The target is an HPF/RaiA family ribosome-associated protein from Lysobacter.

Target sequence: MPYTPEQIEAEFQRLSATLARVQARAGRGLDYELERRLDAHRRTLSDMVGADGAVLVLDTVNAGKQAMGQERPGDYLAAMETSRRTLALVLRRLRHRAEAA

Starting antibody Fv, numbered sequentially along each chain: VH: DVQLQESGPSLVKPSQTLSLTCSVTGDFNEFTPISWIRKFPGNRLEYMGYVFDDLFRKYNPSLKSRISITRDTSKNQYYLDLNSVTTEDTATYYCANAQYDYWGQGTLVTVSA VL: DIVLTQSPATLSVTPGNSVSLSCRASQSISDLLHWYQQKSHESPRLLIKYASTLVSGIPSRFSGSGSGTDFTLSINSVETEDFGMYFCQQLSGLPRTFGGGTKLEIK

Backbone model:
């Protein structure tokens, strides 16, 4: 079954919430539970957005993981936020295409 | 099906800018990110970076000061610019789609005086 | 940078026999590893994505396994068309990196 725009938006919001927790913990080392949640989000959201959008999902998740492991995480947090914002724009475009159908 | 094709000069002089075009045809959408990868003599592959539409670019940090990957939003064309080249930039340059299941044929660029 | 070490550098095999190619990462990359084949004068061809997922259109004699740091590409009953270079690529670290390759050649 294809995903509804509401399901995709809900998963994106869950990813965004997990990334907010990553930002709060940035530079304190890897958190196994947050890593597991990020990997789950990656797999689910990549399936929802398709192959082209999946590269942004992957880069967003990878930046988040790297920020947790870095003593100076700022560049990774910036990359994470840029990728997340771009993904939000892509999802808005996908929603518009679905509504036109 | 998607088809990709690299084009541009095959010879570039040191200190100049290497400029290549990736033309995309077939079943293509506006969200398709395009990556550039190069293969040096001796079979070493290097990921150079990608552009996602006109929204986002990510580059290999080793090239960050010299590389620009862009898209013409009015065409299905993507561009690689690599500034201040040396003979060490001699390589076969490829463009590829997001899943890496479609690659161009590659174009050999030689940097020589 | 995450270093991917492929071994052996060259593997000689008689068609019909089976082989395994190794890719070892310098740090954990989860399952974020792709495998490619590249024949002379051709572009790379994606065989396996995410360590173990066979790409549509790739023969079932190819398979991938591993997670973390140790990854294996297996070819059951090598055919003459399989000779060429094989590369692994990791997608976990920045930048994405490739291994040095394994040359599969006829014995």
């Amino acid at each position: 079954m294809p995903y509804t725009p509401e399901q995709i938006e809900a998963e994106f919001q869950r990813l965004s919430a997990t990334l907010a927790r990553v930002q709060a913990r940035a530079g304190r080392g890897l958190d196994y539970e947050l890593e597991r949640r990020l990997d789950a989000h990656r797999r689910t959201l990549s399936d929802m957005v398709g192959a082209d959008g999946a590269v942004l999902v992957l880069d967003t998740v990878n930046a988040g993981k790297q920020a947790m492991g870095q003593e100076r995480p700022g560049d990774y947090l910036a990359a994470m936020e840029t990728s997340r914002r771009t993904l939000a724009l892509v999802l808005r475009r996908l929603r518009h295409r679905a509504e036109a159908a | 099906d998607v088809q990709l094709q690299e084009s541009g000069p095959s010879l570039v002089k040191p200190s100049q800018t290497l400029s290549l075009t990736c033309s995309v045809t077939g079943d293509f959408n506006e969200f398709t990110p395009i990556s550039w990868i190069r293969k040096f003599p001796g079979n070493r592959l290097e990921y150079m970076g990608y552009v996602f539409d006109d929204l986002f670019r990510k580059y290999n940090p080793s090239l960050k000061s010299r590389i620009s990957i862009t898209r013409d939003t009015s065409k299905n064309q993507y561009y690689l610019d690599l500034n201040s080249v040396t003979t060490e930039d001699t390589a076969t340059y490829y463009c590829a789609n997001a899943q890496y299941d479609y690659w161009g044929q590659g174009t050999l660029v030689t940097v020589s005086a | 940078d995450i270093v991917l070490t492929q071994s052996p550098a060259t593997l000689s095999v008689t068609p019909g026999n089976s082989v395994s190619l190794s890719c070892r990462a310098s740090q954990s990359i989860s399952d974020l590893l792709h495998w490619y084949q590249q024949k002379s004068h051709e572009s790379p061809r994606l065989l396996i994505k995410y360590a173990s997922t066979l790409v549509s259109g790739i023969p079932s004699r190819f398979s991938g396994s591993g997670s973390g740091t140790d990854f294996t590409l297996s070819i059951n009953s090598v055919e003459t068309e399989d000779f060429g270079m094989y590369f692994c690529q990791q997608l976990s670290g920045l930048p994405r990196t490739f291994g040095g390759g394994t040359k599969l050649e006829i014995k």

All structures and binding effects described here were computed, and none was measured.

## Variant 1

The first variant carried heavy-chain P33N + F56A. P33 had rested against target D52 and V55, while F56 covered target L56, T82, S83 and T86. Predicted binding after these swaps was weaker, so the starting design remained the template, the best design so far. N33 kept the proline's contacts, but A56 only grazed target T86. Losing the ring's broad contact was the likely cost, since a methyl group cannot span that patch.

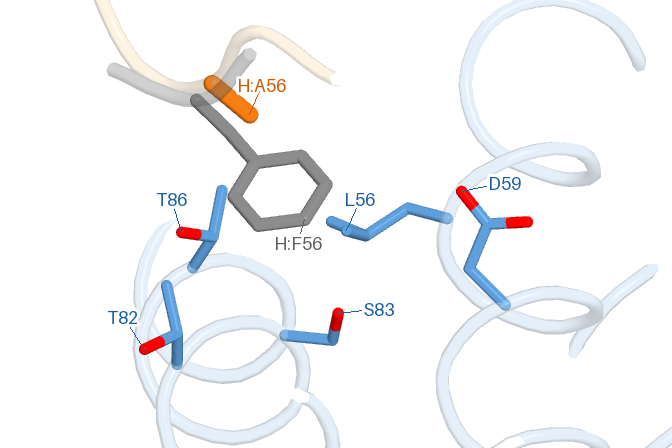
Heavy-chain F56A near target L56, T82, S83 and T86, with the old side chain gray, the new one orange and target residues blue. Throughout, dashed lines are the polar contacts of just the one model drawn; the text goes by what most predictions agree on, which may be fewer bonds.

## Variant 2

In heavy-chain N29T + F56Y, one swap replaced a hydrogen-bond partner of target D52 and the other changed the ring on target L56, T82, S83 and T86. Given these swaps, modelled binding rose, and both were carried forward. T29 made little contact with D52, while Y56 kept all the ring's partners. Tyrosine may suit a patch mixing leucine with hydroxyl-bearing residues, though the contacts did not explain the gain.

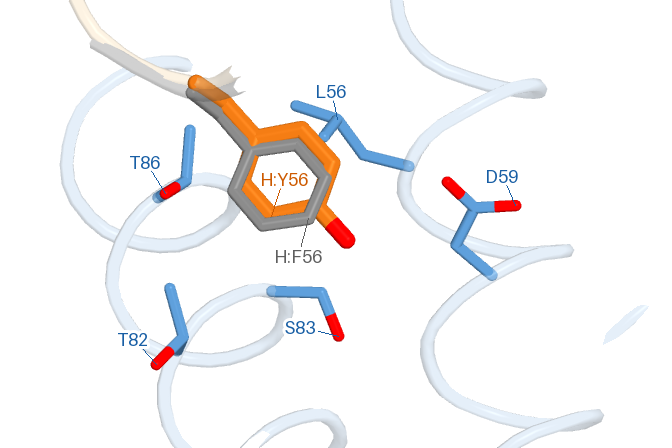
Heavy-chain F56Y beside target L56, T82, S83 and T86.

## Variant 3

Heavy-chain K58G + light-chain Y50F altered two marginal contacts: in the template, K58 brushed target D59 and A79, and Y50 brushed target R42. The pair appeared to compromise predicted binding and was dropped. Neither new residue held a steady contact, and heavy-chain F52 lost touch with target D52. Removing a positive charge near D59 may have mattered, as may the flexibility of glycine.

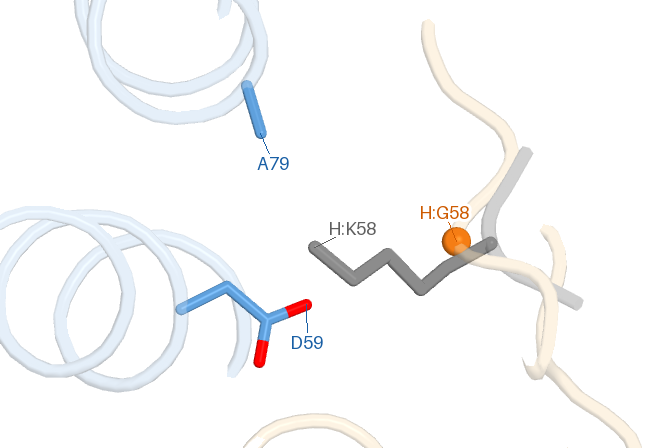
Heavy-chain K58G with target D59 and A79.

## Variant 4

Heavy-chain P33E + K58M replaced the proline on target D52 and V55 and the lysine near target D59. Computed binding afterward was far weaker, and the template stayed. The complex could not be modelled reliably, so the new contacts were unknown. Adding a negative charge and removing a positive one plausibly clashed with the two target aspartates.

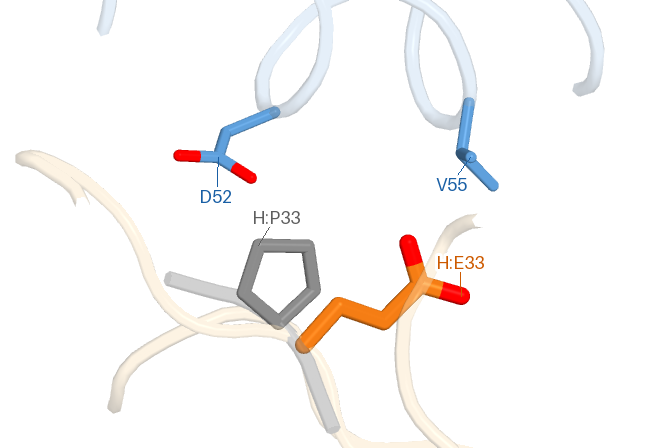
Heavy-chain P33E with target D52 and V55.

## Variant 5

Next came heavy-chain T32F + F52I. T32 had hydrogen-bonded to target D52, and F52 had lain across target D52, G53, V55, L56 and V90. With these swaps, predicted binding rose, making this the new template.

I52 touched only target V55 and L56. Heavy-chain F31 and F32 now both made backbone hydrogen bonds to target D52, and heavy-chain L55 traded target T86 for L89. A smaller residue at 52 may have let the first heavy-chain loop settle around the aspartate, though neither swap was tested alone.

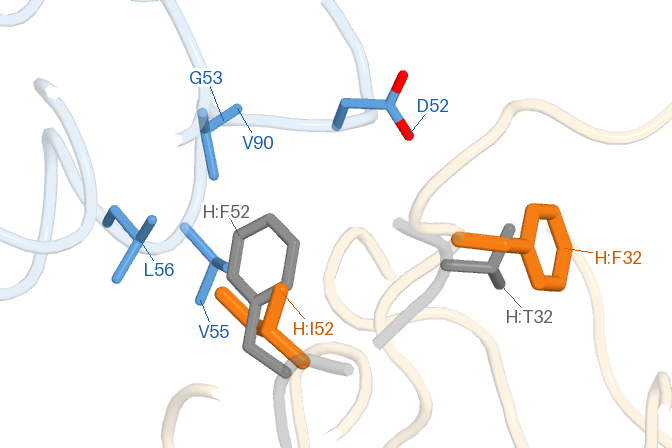
Heavy-chain F52I + T32F with target D52, G53, V55, L56 and V90.

## Variant 6

This variant joined heavy-chain T29D + K58F with light-chain L91Y. In the current template, T29 hydrogen-bonded to target D52, K58 skimmed target D59 and A79, and L91 pressed on target L58 with a backbone hydrogen bond to target N62. The combination appeared to compromise modelled binding severely and was discarded. No trustworthy arrangement emerged. Repulsion between the new aspartate and D52 was one possible cause, and crowding by either new ring was another.

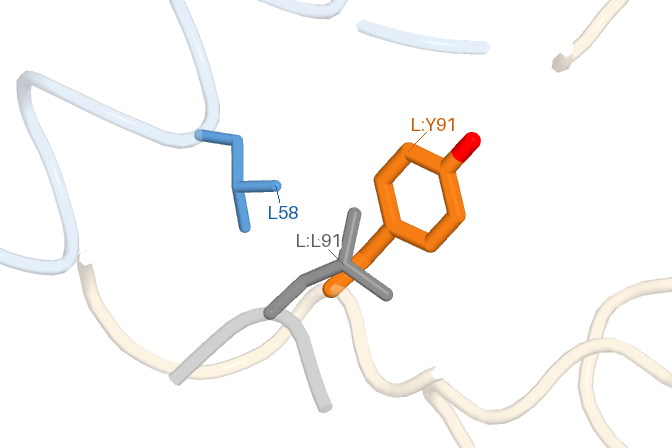
Light-chain L91Y beside target L58.

## Variant 7

Heavy-chain F31L + D53A was combined with light-chain D31N. F31 had contacted target D52, V90, R93 and L94, D53 had grazed target R93, and D31 had formed salt bridges with target R42 and R43. Predicted binding after the three swaps was weaker, leaving the template unchanged.

L31 retained only target V90, and the backbone bonds from heavy-chain 31 and 32 to target D52 disappeared. A53 still grazed R93, while neutral light-chain N31 lost both salt bridges. Either the lost packing or the lost charge pairing could have accounted for the decline.

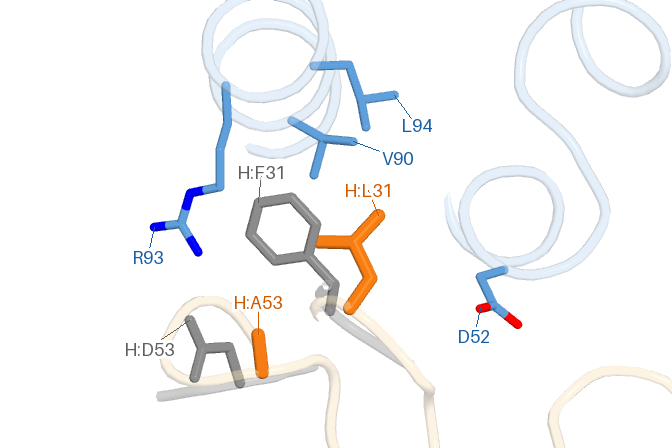
Heavy-chain F31L + D53A with target D52, V90, R93 and L94.

## Variant 8

Heavy-chain Y100F + light-chain S92A removed two hydroxyl groups. Y100 had no stable target contact, and S92 lightly touched target N62 and Q66. Given this pair, computed binding stayed about level, and the template was kept. F100 remained out of contact, while A92 made a backbone hydrogen bond to N62. Such a bond needs no side-chain hydroxyl, which may explain the tolerance.

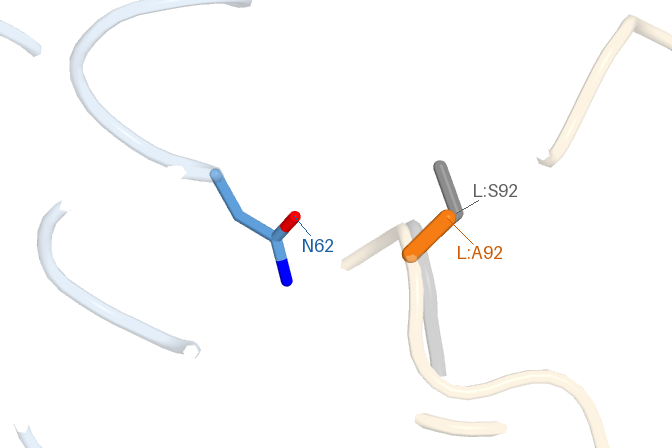
Light-chain S92A near target N62.

## Variant 9

Light-chain S92A returned, this time with heavy-chain A98G. S92 had brushed target N62 and Q66, and A98 had sat against target V55. These swaps appeared to compromise predicted binding and were not kept. A92 touched its neighbors as lightly as serine had, but G98 lost V55, and heavy-chain F31 and F32 lost their backbone bonds to target D52. Because S92A had been tolerated in variant 8, the missing methyl group at 98 was the likelier cause.

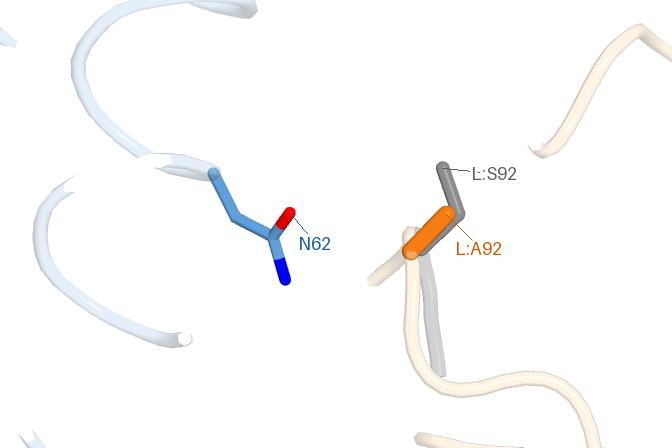
Light-chain S92A with target N62.

## Variant 10

Heavy-chain T29S + I52L came with light-chain L32A. T29 had hydrogen-bonded to target D52, I52 had met target V55 and L56, and L32 had leaned on target R42 and L58. Modelled binding after these swaps was stronger, and all three entered the template. S29 kept the hydrogen bond, L52 contacted only L56, and A32 had no lasting contact. Relief of crowding was conceivable, but the contacts themselves did not account for the improvement.

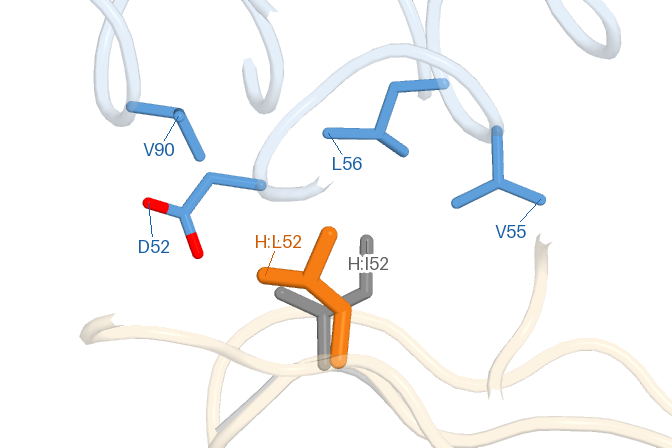
Heavy-chain I52L with target D52, V55, L56 and V90.

## Variant 11

Heavy-chain S29G + F31K was paired with light-chain L91G. S29 and F31 had both bonded to target D52, F31 had also covered target V90, R93 and L94, and L91 had engaged target L58 and N62. With these swaps, predicted binding dropped sharply, so the template stood. The binder could not be placed with confidence. Stripping hydrophobic contacts from both chains, while bringing a lysine toward R93, probably left too little to hold it.

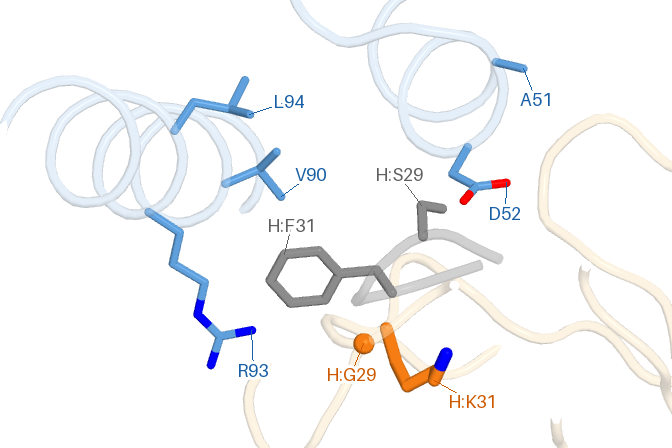
Heavy-chain F31K + S29G with target A51, D52, V90, R93 and L94.

## Variant 12

Heavy-chain Q99L + light-chain A32L changed a glutamine lying on target A51 and an alanine with no steady partner. The pair appeared to compromise computed binding and was set aside. L99 still touched A51, and L32 regained target R42 and L58. However, heavy-chain F31 and F32 lost their backbone bonds to target D52, and light-chain Y50 slipped off R42. The added hydrophobic contact may have come at the expense of fit elsewhere.

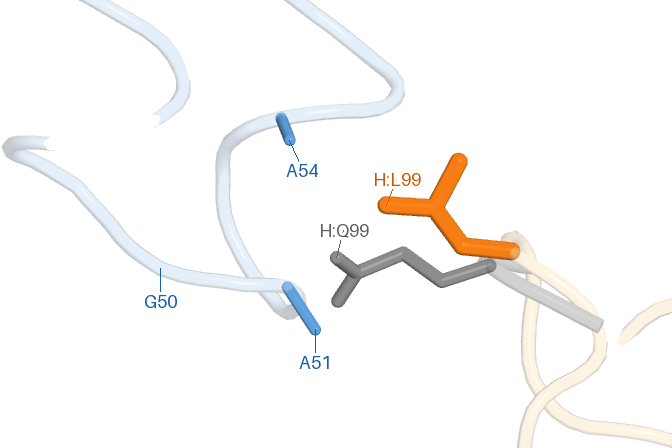
Heavy-chain Q99L near target G50, A51 and A54.

## Variant 13

This variant carried heavy-chain S29T + Q99L and light-chain G93S. S29 had bonded to target D52, Q99 had touched target A51, and G93 had no consistent contact. Predicted binding afterward was weaker, and the template remained. T29 kept the bond, L99 shifted to target A54 and V55, S93 grazed target Q66, and heavy-chain L55 left target R93. Both variants with Q99L had fallen back, suggesting that glutamine suited this spot better, although the swap was never isolated.

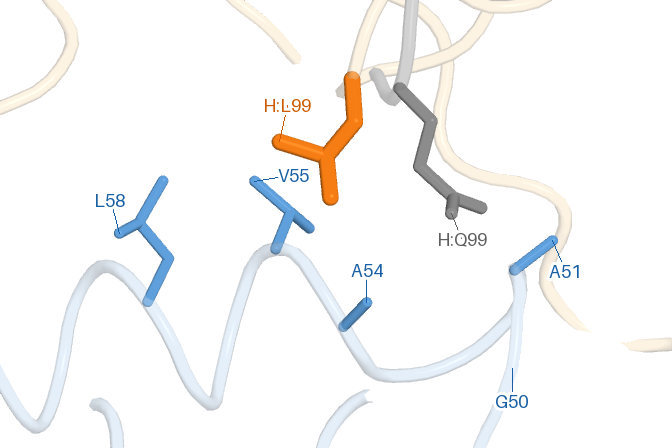
Heavy-chain Q99L with target A51, A54 and V55.

## Variant 14

Heavy-chain F31W + light-chain S30L enlarged two side chains. F31 had contacted target D52, V90, R93 and L94, and S30 had hydrogen-bonded to target D39. Given these swaps, modelled binding dropped steeply, and neither was kept. W31 held only V90 and R93, and the backbone bonds from heavy-chain 31 and 32 to D52 vanished. L30 lay against target E35 and D39, unable to hydrogen-bond through its side chain. Tryptophan probably fitted poorly, and leucine was an unlikely match for acidic neighbors.

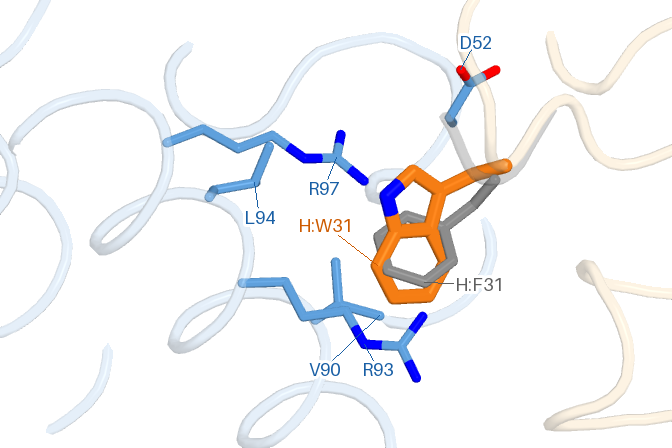
Heavy-chain F31W with target D52, V90, R93, L94 and R97.

## Variant 15

Heavy-chain P33A + L55D accompanied light-chain S92A. P33 had rested on target V55, L55 on target L89 and R93, and S92 had a backbone bond to target N62. The set appeared to compromise predicted binding greatly and was dropped.

A33 gained a backbone bond to target D52, but heavy-chain S29 and F31 lost their bonds to it. D55 found no stable partner, and A92 only brushed target N62 and Q66. Proline may have been shaping its loop, and aspartate evidently did not replace leucine's packing, despite the nearby arginine.

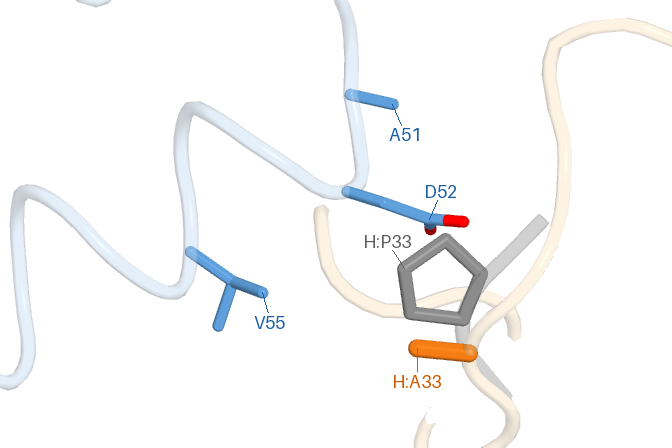
Heavy-chain P33A with target A51, D52 and V55.

## Variant 16

Light-chain Y50A + S92P replaced a ring lying on target R42 and a serine whose backbone bonded to target N62. Computed binding after these swaps was much weaker, so the template was retained. A50 no longer reached the target, and P92 pressed on target N62 and Q66 without the bond. New contacts formed elsewhere, but heavy-chain F31 and F32 lost their backbone bonds to target D52. Losing the ring and constraining the loop with proline may have shifted the whole binder.

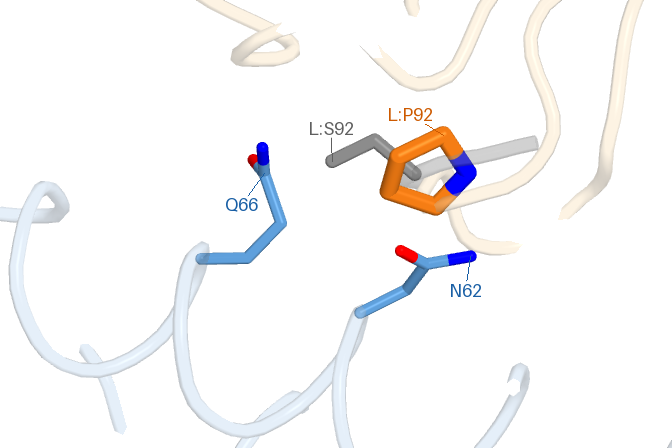
Light-chain S92P with target N62 and Q66, the old binder laid onto the new pose.

## Variant 17

Heavy-chain L55V + Y56S shortened two neighbors. L55 had touched target L89 and R93, and Y56 had covered target L56, T82, S83 and T86. With this pair, predicted binding dropped, and the template stayed. The new valine met target T86, L89 and V90, while the serine merely skimmed target L56 and T86. As with alanine in variant 1, a small residue at 56 probably left too much surface uncovered.

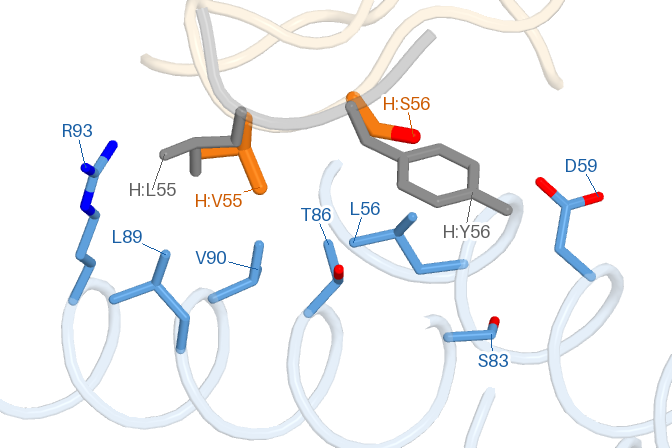
Heavy-chain L55V + Y56S with target L56, T86, L89, V90 and R93.

## Variant 18

Heavy-chain S29M + F31Y changed two hydrogen-bond partners of target D52, with F31 also lying on target V90, R93 and L94. The swaps appeared to compromise modelled binding heavily and were not adopted. M29 hardly reached D52, Y31 kept only V90 and R93, and heavy-chain F32 lost its bond to D52 as well. Methionine lacks serine's hydroxyl, and the site at 31 seemed closely fitted to phenylalanine, so either swap could have contributed.

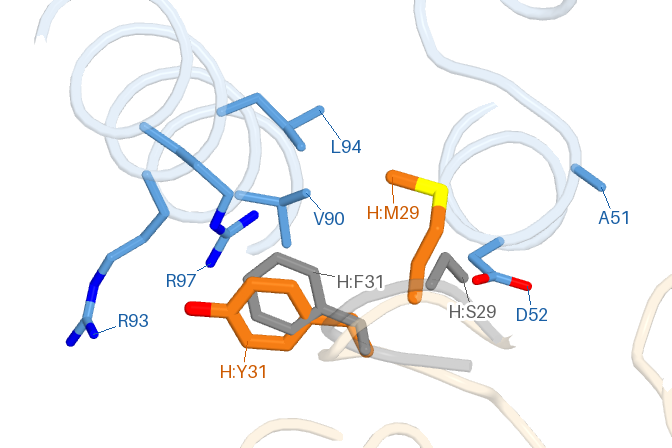
Heavy-chain F31Y + S29M with target D52, V90, R93 and L94.

## The resulting design

Variant 10 was the best overall, with a confidently modelled interface and far stronger predicted binding than the start. It carried heavy-chain N29S + T32F + F52L + F56Y and light-chain L32A.

Final sequence: VH: DVQLQESGPSLVKPSQTLSLTCSVTGDFSEFFPISWIRKFPGNRLEYMGYVLDDLYRKYNPSLKSRISITRDTSKNQYYLDLNSVTTEDTATYYCANAQYDYWGQGTLVTVSA VL: DIVLTQSPATLSVTPGNSVSLSCRASQSISDALHWYQQKSHESPRLLIKYASTLVSGIPSRFSGSGSGTDFTLSINSVETEDFGMYFCQQLSGLPRTFGGGTKLEIK

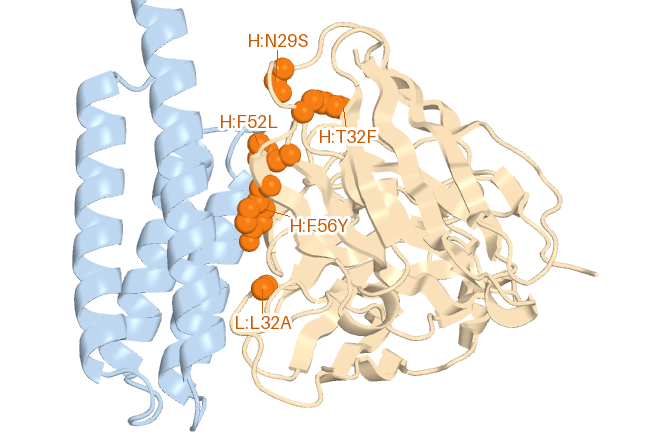
The whole final complex, with the target pale blue, the binder pale orange and side chains that differ from the start as orange spheres.

## What the target wants

The predictions favored surrounding target D52 with hydrogen bonds, from a small hydroxyl-bearing residue at heavy-chain 29 and the backbone of heavy-chain 31 and 32. Many weaker variants lost these bonds. On the heavy chain, the favored packing came from F31 on target V90, R93 and L94, P33 and A98 on target V55, an aliphatic residue at 52 and a ring at 56 on target L56, and L55 on target L89 and R93. Light-chain L91 covered target L58, while light-chain 32 could be small.

Complementary charges completed the modelled interface: heavy-chain E30 and D53 faced target R97 and R93, light-chain D31 faced target R42 and R43, and light-chain R96 faced target D59. Hydrogen bonds linked heavy-chain Y50 to target D59, light-chain S30 to target D39, and the backbone of light-chain 91 and 92 to target N62.

Since every swap came with others, advice on single positions remains an inference. The predictions favored keeping heavy-chain F31, P33, K58 and Q99, and avoiding acidic residues beside target D52, small residues at heavy-chain 56, glycine at contact positions and proline at light-chain 92.